Replacements in a nanobody against an MmcQ/YjbR family protein

The target is an MmcQ/YjbR family DNA-binding protein from Pseudomonadota.

Target sequence: MTPKQIDAFCGKLPAATRTVQWEGVIVFKVGGKMFCLIAPEEHSVGRISFKSAPEHYDALSRSPGFRPAPYLARAKWVSVDDPKALSDREMKAYIKRAHAVIAAALPKKKQAELGL

Starting nanobody sequence: QVQLVESGGGLVQPGGSLRLSCAASGFEMSGKNILIMGWFRQAPGQGLEAVAALLFHLDMTYYADSVKGRFTISRDNSKNTLYLQMNSLRAEDTAVYYCAADPTDIDTVNLDWDYWGQGTLVTVSS

This is the structural model for those sequences.
């Protein structure tokens, strides 16, 4: 998936919010918590970063075309060095799981308010 | 426990300079445990405003338009300290200045960061 396709996909996820920060960083949140970042085109390293589910992190962060996200590895985020390393279907599945993991960690009252 | 302690505030004349320091403890700036650090300010009767920030993840800096070219954010990893060099100070820069940090958020608009200092007062007056 391209960064533009990832942007569009993230924007369709339930209760997802999109802001643009830092003169071009796209920040996707659910319930005020980040699940995906898209860096500006001029920043080639770590352009796409997203939250990995705990069960996926070890394998995904070591996979060709992926690595632990700089400064976010303890939070089990990964960065995408090669967006062609996965099919579009696989990439969507990982990002959808990123959103679900972050949403499930919200207080139950907030999950209900957001329709999650 | 993350702690942030600001210092270097005071009274200064317009056109003067100050250097604010934020001594951090409970994490290492070189240790990649904090995603973002920055300076915020609140003038009397005003809302909280982001002034300058460092995003460590993407090696980026942010400056509010009102301070661009006058203020410089920096850090010294060996002293575990964040700095704000404030030059060409104006009366509208009068505020309490806060150091803040967050491990997992980069948002300079919603201002819901995890760690905050107690603030240091900067007064710019003739």
């Amino acid at each position: 998936m391209t960064p533009k396709q990832i942007d569009a996909f993230c924007g369709k996820l339930p209760a997802a919010t999109r802001t643009v920060q830092w003169e071009g960083v796209i920040v996707f949140k659910v319930g005020g918590k980040m699940f995906c970042l898209i860096a500006p085109e001029e920043h080639s390293v770590g352009r796409i970063s997203f939250k990995s589910a705990p069960e996926h992190y070890d394998a995904l962060s070591r996979s060709p075309g992926f690595r632990p996200a700089p400064y976010l590895a303890r939070a089990k985020w990964v960065s995408v060095d090669d967006p062609k390393a996965l099919s579009d279907r696989e990439m969507k599945a990982y990002i959808k799981r990123a959103h679900a993991v972050i949403a499930a960690a919200l207080p139950k009252k907030k999950q209900a308010e957001l329709g999650l | 426990q993350v702690q942030l302690v600001e210092s270097g505030g005071g009274l200064v004349q317009p056109g003067g300079s100050l250097r604010l320091s934020c001594a951090a403890s409970g994490f290492e700036m070189s240790g990649k445990n904090i995603l973002i650090m920055g300076w915020f300010r609140q003038a009397p009767g005003q809302g909280l405003e982001a002034v300058a920030a460092l995003l460590f993840h993407l090696d980026m800096t942010y400056y509010a338009d009102s301070v661009k070219g006058r203020f410089t954010i920096s850090r010294d990893n060996s002293k575990n300290t964040l700095y704000l060099q404030m030059n060409s100070l104006r009366a509208e820069d009068t505020a309490v200045y806060y150091c803040a940090a967050d491990p997992t958020d980069i948002d300079t608009v919603n201002l819901d960061w995890d760690y905050w200092g107690q603030g240091t007062l900067v007064t710019v007056s003739s």

All structures and binding outcomes here are computed predictions, and none comes from an experiment.

Design 1. F56M exchanges an aromatic ring for a flexible chain at the binder's Phe56 in CDR2 (numbering is sequential along each chain). The start has no reliable pose to show what this residue touches. What happens?

Prediction: Modelled binding is weaker, and the start remains the running best. The variant cannot be placed reliably either, so no contact explains the loss.

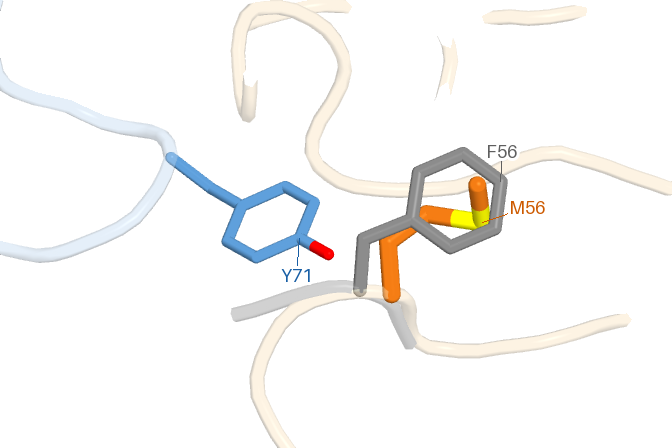
F56M near target Tyr71, with the old side chain gray, the new one orange and the target blue. Each close-up shows one of several predicted models, with close polar atoms joined by dashes; the text follows the consensus of the predictions, so the two can differ.

Design 2. L58Q/M60L makes one CDR2 side chain polar and another branched, again with the original contacts unknown. How does it compare with the start?

Prediction: Predicted binding is reduced, and neither replacement is kept. The pose stays uncertain, leaving the cause open.

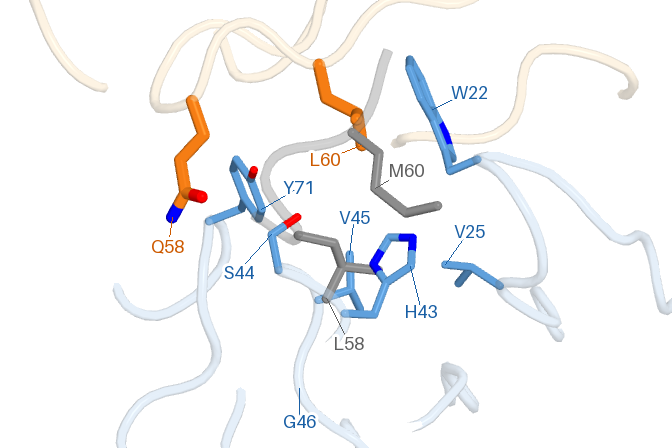
L58Q/M60L with target residues including Trp22, Val25 and His43.

Design 3. In CDR3 of the still unplaced binder, P103E/I106M replaces a rigid proline with an acid and a branched isoleucine with methionine. What follows?

Prediction: The modelled interface improves, and this becomes the running best. In a now credible pose, binder Met106 lies against target Trp22, Val25, Val27, Met34 and Leu37, and its backbone hydrogen-bonds to Trp22. Binder Glu103 only grazes target Leu72. Methionine plausibly adapts well to this nonpolar patch, but removing proline may also free the loop, so the credit belongs to the pair.

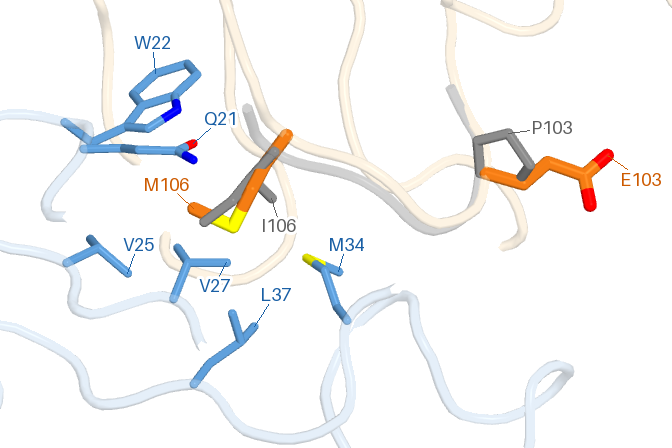
P103E/I106M with target Gln21, Trp22, Val25, Val27, Met34 and Leu37.

Design 4. Binder Thr108 in CDR3 rests against target Trp22. What does T108V, which trades a hydroxyl for a methyl, do?

Prediction: Predicted binding is stronger, and T108V joins the running best. Valine keeps the same contact, and its similar shape with a wholly nonpolar surface probably suits the indole ring better.

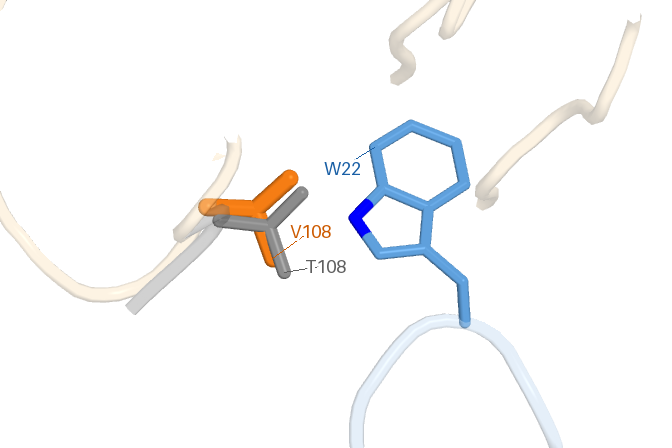
T108V beside target Trp22.

Design 5. Binder Lys32 in CDR1 brushes target Tyr71 and Leu72, while binder Met60 sits against target Trp22 and Val25. How does K32L/M60R fare?

Prediction: The modelled interface deteriorates, and the pair is dropped. Binder Leu32 meets target Tyr71, with a hydrogen bond between their backbones. Binder Arg60 stays against target Trp22, hydrogen-bonds to the backbones of Trp22 and Glu23, and forms a salt bridge with Glu42. However, binder His57 loses its hold on target Pro70 and Leu72, and binder Leu58 leaves target Ala39. These losses may outweigh the new bonds.

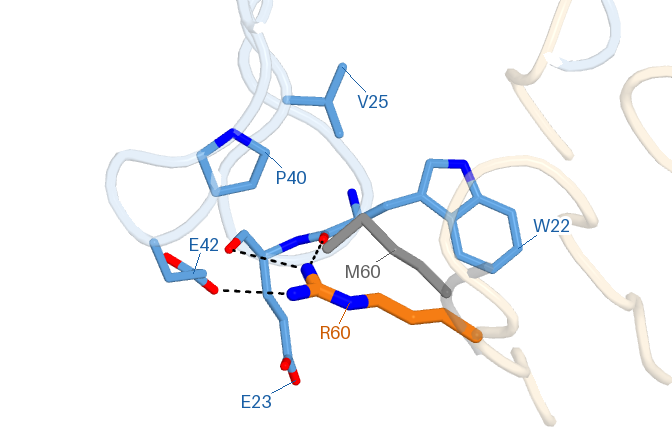
M60R with target Trp22, Glu23, Val25, Pro40 and Glu42.

Design 6. Binder His57 in CDR2 hydrogen-bonds to the backbone of target Pro70 and contacts Leu72. Binder Thr104 in CDR3 lightly touches target Met34 and Ala75. What comes of H57F/T104P?

Prediction: Predicted binding is much weaker, with no dependable pose, so the running best stands. Phenylalanine cannot make histidine's hydrogen bond, and proline restricts the backbone. Either could contribute.

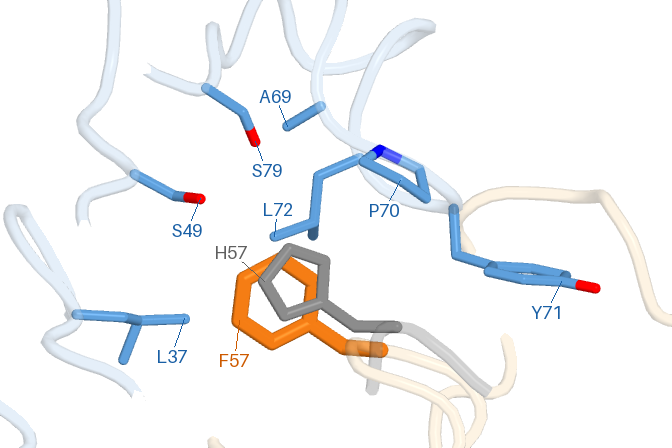
H57F among target residues including Ser49, Pro70 and Leu72.

Design 7. Binder Leu54 in CDR2 just reaches target Trp22, which binder Val108 contacts more fully. L54G/V108L removes the first side chain and enlarges the second. What is the result?

Prediction: Computed binding is sharply reduced, the pose becomes uncertain, and both are discarded. Glycine might loosen CDR2, or leucine might crowd the tryptophan, but the effects are not separated.

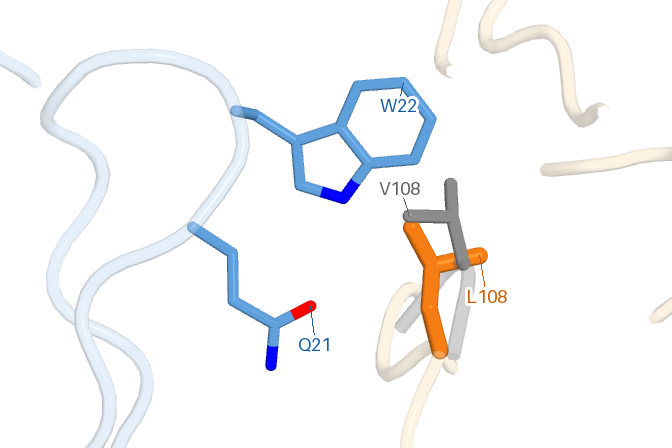
V108L beside target Gln21 and Trp22.

Design 8. H57R/V108M puts longer side chains where binder His57 meets target Pro70 and Leu72, and where binder Val108 meets target Trp22. How does the interface respond?

Prediction: The modelled interface deteriorates badly, leaving no trustworthy pose, and the running best holds. Arginine may fit poorly in histidine's space, though methionine could also be responsible.

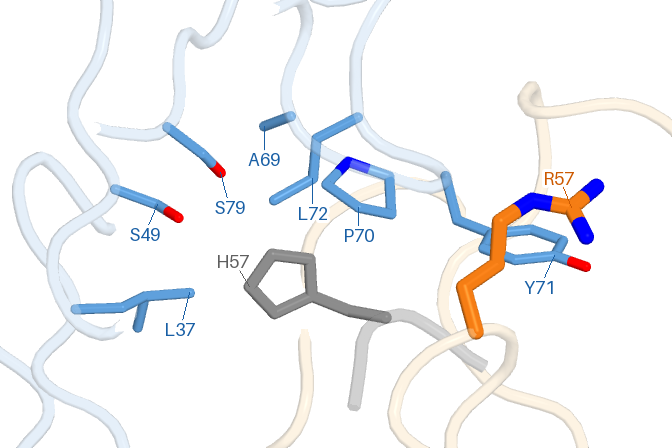
H57R laid onto the earlier design's pose, near target Ser49, Pro70 and Leu72.

Design 9. What does M60R do alone, placing a charge where binder Met60 contacts target Trp22 and Val25?

Prediction: Expected binding is weaker, so methionine stays. Arginine again contacts target Trp22, bonds to the Trp22 and Glu23 backbones and pairs with Glu42. Binder Glu103 also gains a salt bridge to target Arg74. Yet binder Asn33 loses contact with that arginine, and binder His57 again parts from target Pro70 and Leu72. M60R alone thus disturbs His57, suggesting that its new bonds come at the expense of fit elsewhere.

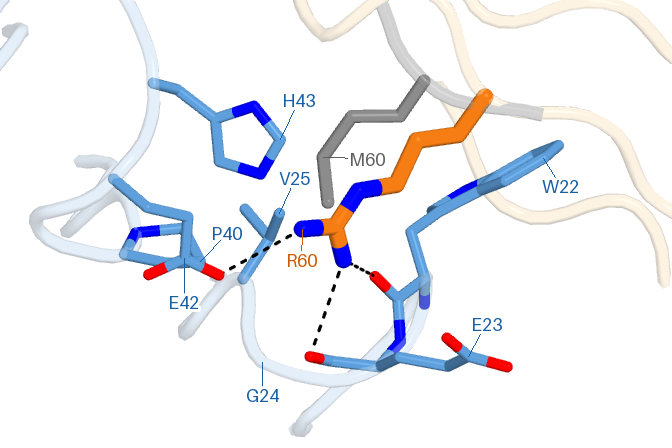
M60R with target residues including Trp22, Glu23, Glu42 and His43.

Design 10. In CDR2, binder Leu55 leans on target Trp22, and binder Thr61 skims the same residue. What is the effect of the bulkier pair L55F/T61I?

Prediction: Predicted binding is greatly reduced, and neither is carried forward. No reliable pose remains. There may be too little room for a ring at position 55, although T61I could contribute.

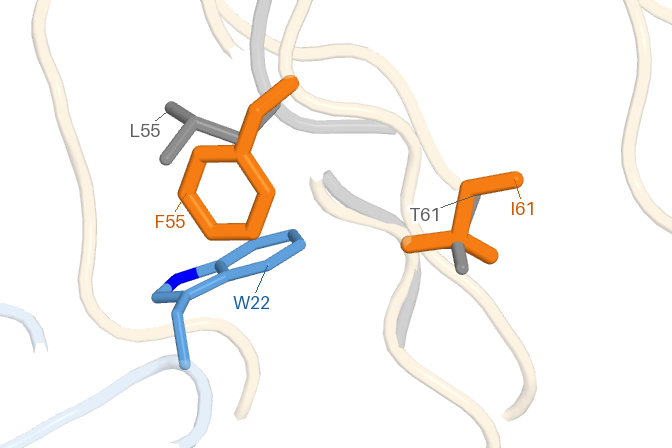
L55F/T61I laid onto the earlier design's pose, beside target Trp22.

Design 11. In the running best, binder Phe56 lies against target Tyr71. How does F56I, still hydrophobic but branched, compare?

Prediction: Modelled binding is far weaker and the pose is unresolved, so the replacement is rejected. Together with F56M, this suggests that the target tyrosine favors a flat aromatic partner over a merely nonpolar one.

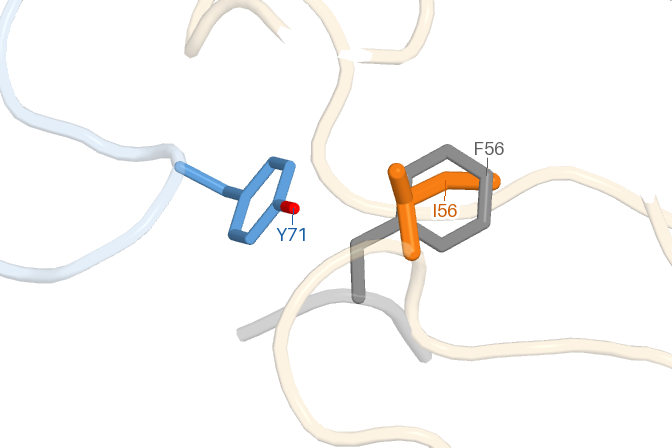
F56I laid onto the earlier design's pose, beside target Tyr71.

Design 12. In CDR1, binder Asn33 contacts target Arg74, and binder Leu35 contacts target Leu72. What happens when N33D/L35F introduces an acid and a ring?

Prediction: Predicted binding is reduced, and the running best is retained. Binder Asp33 still touches target Arg74 but gains no salt bridge, while binder Phe35 reaches target Met34 and Leu37 as well as Leu72. These contacts do not explain the decline.

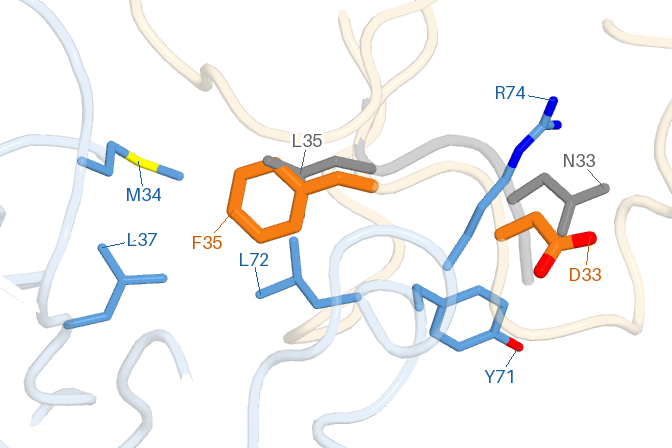
N33D/L35F with target Met34, Leu37, Tyr71, Leu72 and Arg74.

Design 13. F56I/M106E alters the binder's ring against target Tyr71 and its methionine on the target patch around Val27 and Met34. What should be expected?

Prediction: The modelled interface deteriorates severely, with no settled pose, and the pair is set aside. A charge on a nonpolar patch is probably costly, but F56I alone already causes a large loss, so the share due to M106E is unknown.

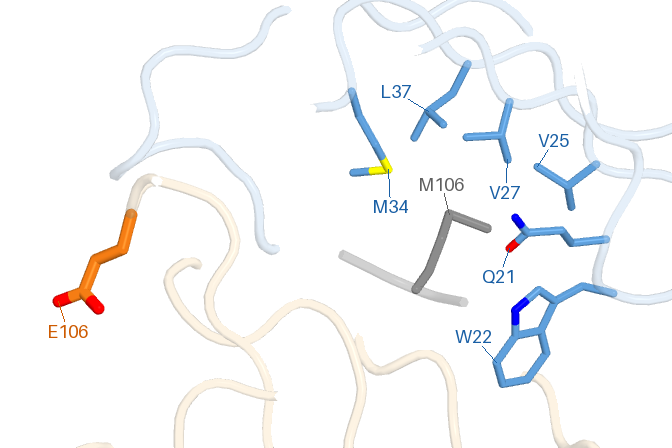
M106E laid onto the earlier design's pose, near target Trp22, Val25, Val27, Met34 and Leu37.

Design 14. L55Y places a phenol ring where binder Leu55 meets target Trp22. How does this single replacement fare?

Prediction: Computed binding is much weaker, and leucine is kept. The variant has no convincing pose. As with the design containing L55F, a ring may be too large or rigid for this position.

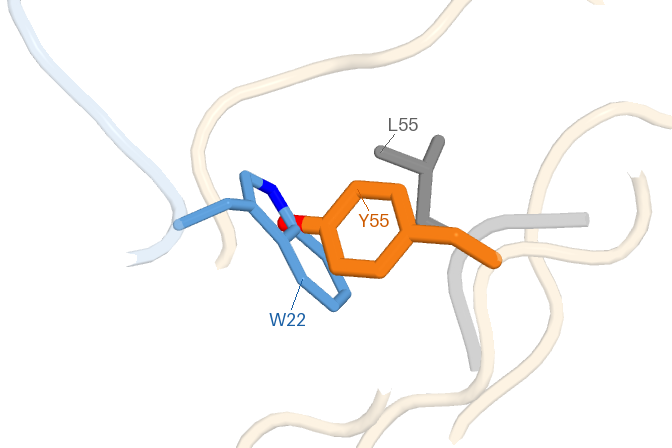
L55Y laid onto the earlier design's pose, beside target Trp22.

Design 15. Binder Glu28 in CDR1 has no consistent target contact, while binder Phe56 touches target Tyr71. What does E28P/F56Y bring?

Prediction: Predicted binding is greatly improved, making this the running best. Binder Pro28 rests on target Arg74, and binder Tyr56 keeps the contact with target Tyr71, which gains a hydrogen bond from the binder's framework Arg75. Binder Met106 gives up its packing against target Trp22 but keeps the backbone bond. Proline may steady CDR1 while tyrosine preserves the aromatic pairing, though neither is tested alone.

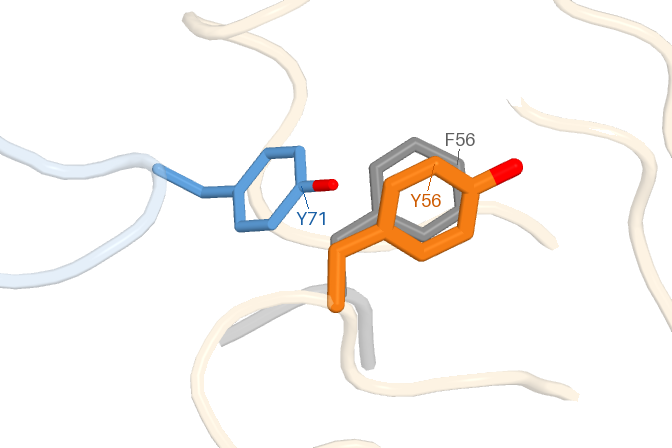
F56Y beside target Tyr71.

Design 16. Binder His57 now hydrogen-bonds to target Ser49 as well as the Pro70 backbone, and still contacts Leu72. What does H57F do by itself?

Prediction: Predicted binding is far weaker, so histidine remains. Phenylalanine sits against target Leu37, Pro70 and Leu72 but makes neither hydrogen bond, and binder Met106 loses contact with target Val25. Nonpolar packing apparently cannot substitute for histidine's polar bonds.

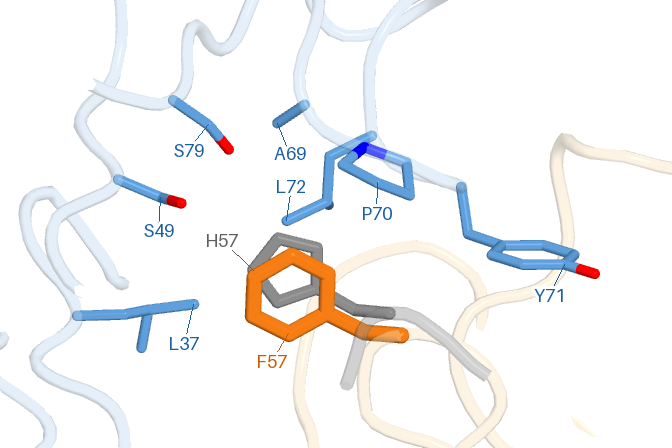
H57F among target residues including Leu37, Ser49, Pro70 and Leu72.

The overall best is design 15, which carries E28P/F56Y/P103E/I106M/T108V. Its interface is confidently modelled, and its predicted binding is far stronger than that of the start.

Final sequence: QVQLVESGGGLVQPGGSLRLSCAASGFPMSGKNILIMGWFRQAPGQGLEAVAALLYHLDMTYYADSVKGRFTISRDNSKNTLYLQMNSLRAEDTAVYYCAADETDMDVVNLDWDYWGQGTLVTVSS

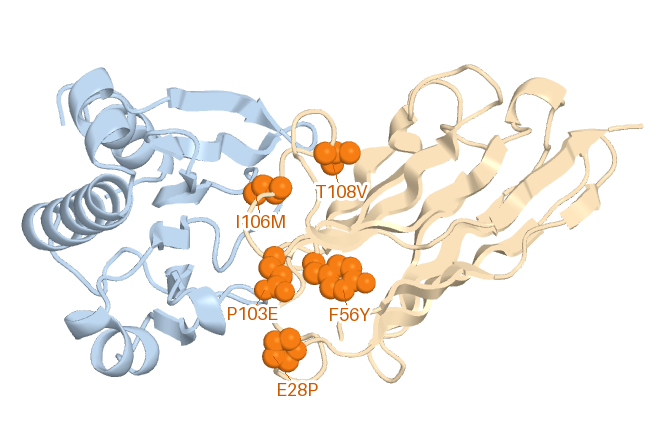
The whole final complex, with the target pale blue, the binder pale orange and side chains that differ from the start as orange spheres.

Against this target, the predictions favor a flexible nonpolar side chain at binder position 106, where methionine covers target Val25, Val27, Met34 and Leu37. Around target Trp22, they favor the binder's nonaromatic, hydrophobic Leu55, Met60 and Val108. On the target's loop from Pro70 to Leu72, they favor an aromatic residue at binder position 56 and a hydrogen-bonding histidine at 57. In the final model, binder Pro28, Met29 and Asn33 also gather against target Arg74, and binder Asp105, never varied, forms a salt bridge with target Lys29.

The predictions disfavor a ring at binder position 55, loss of the ring at 56, loss of histidine's hydrogen bonds at 57, and arginine at 60. A charge at 106 is chemically suspect but is not tested alone. Any new contact should be weighed against those it displaces elsewhere.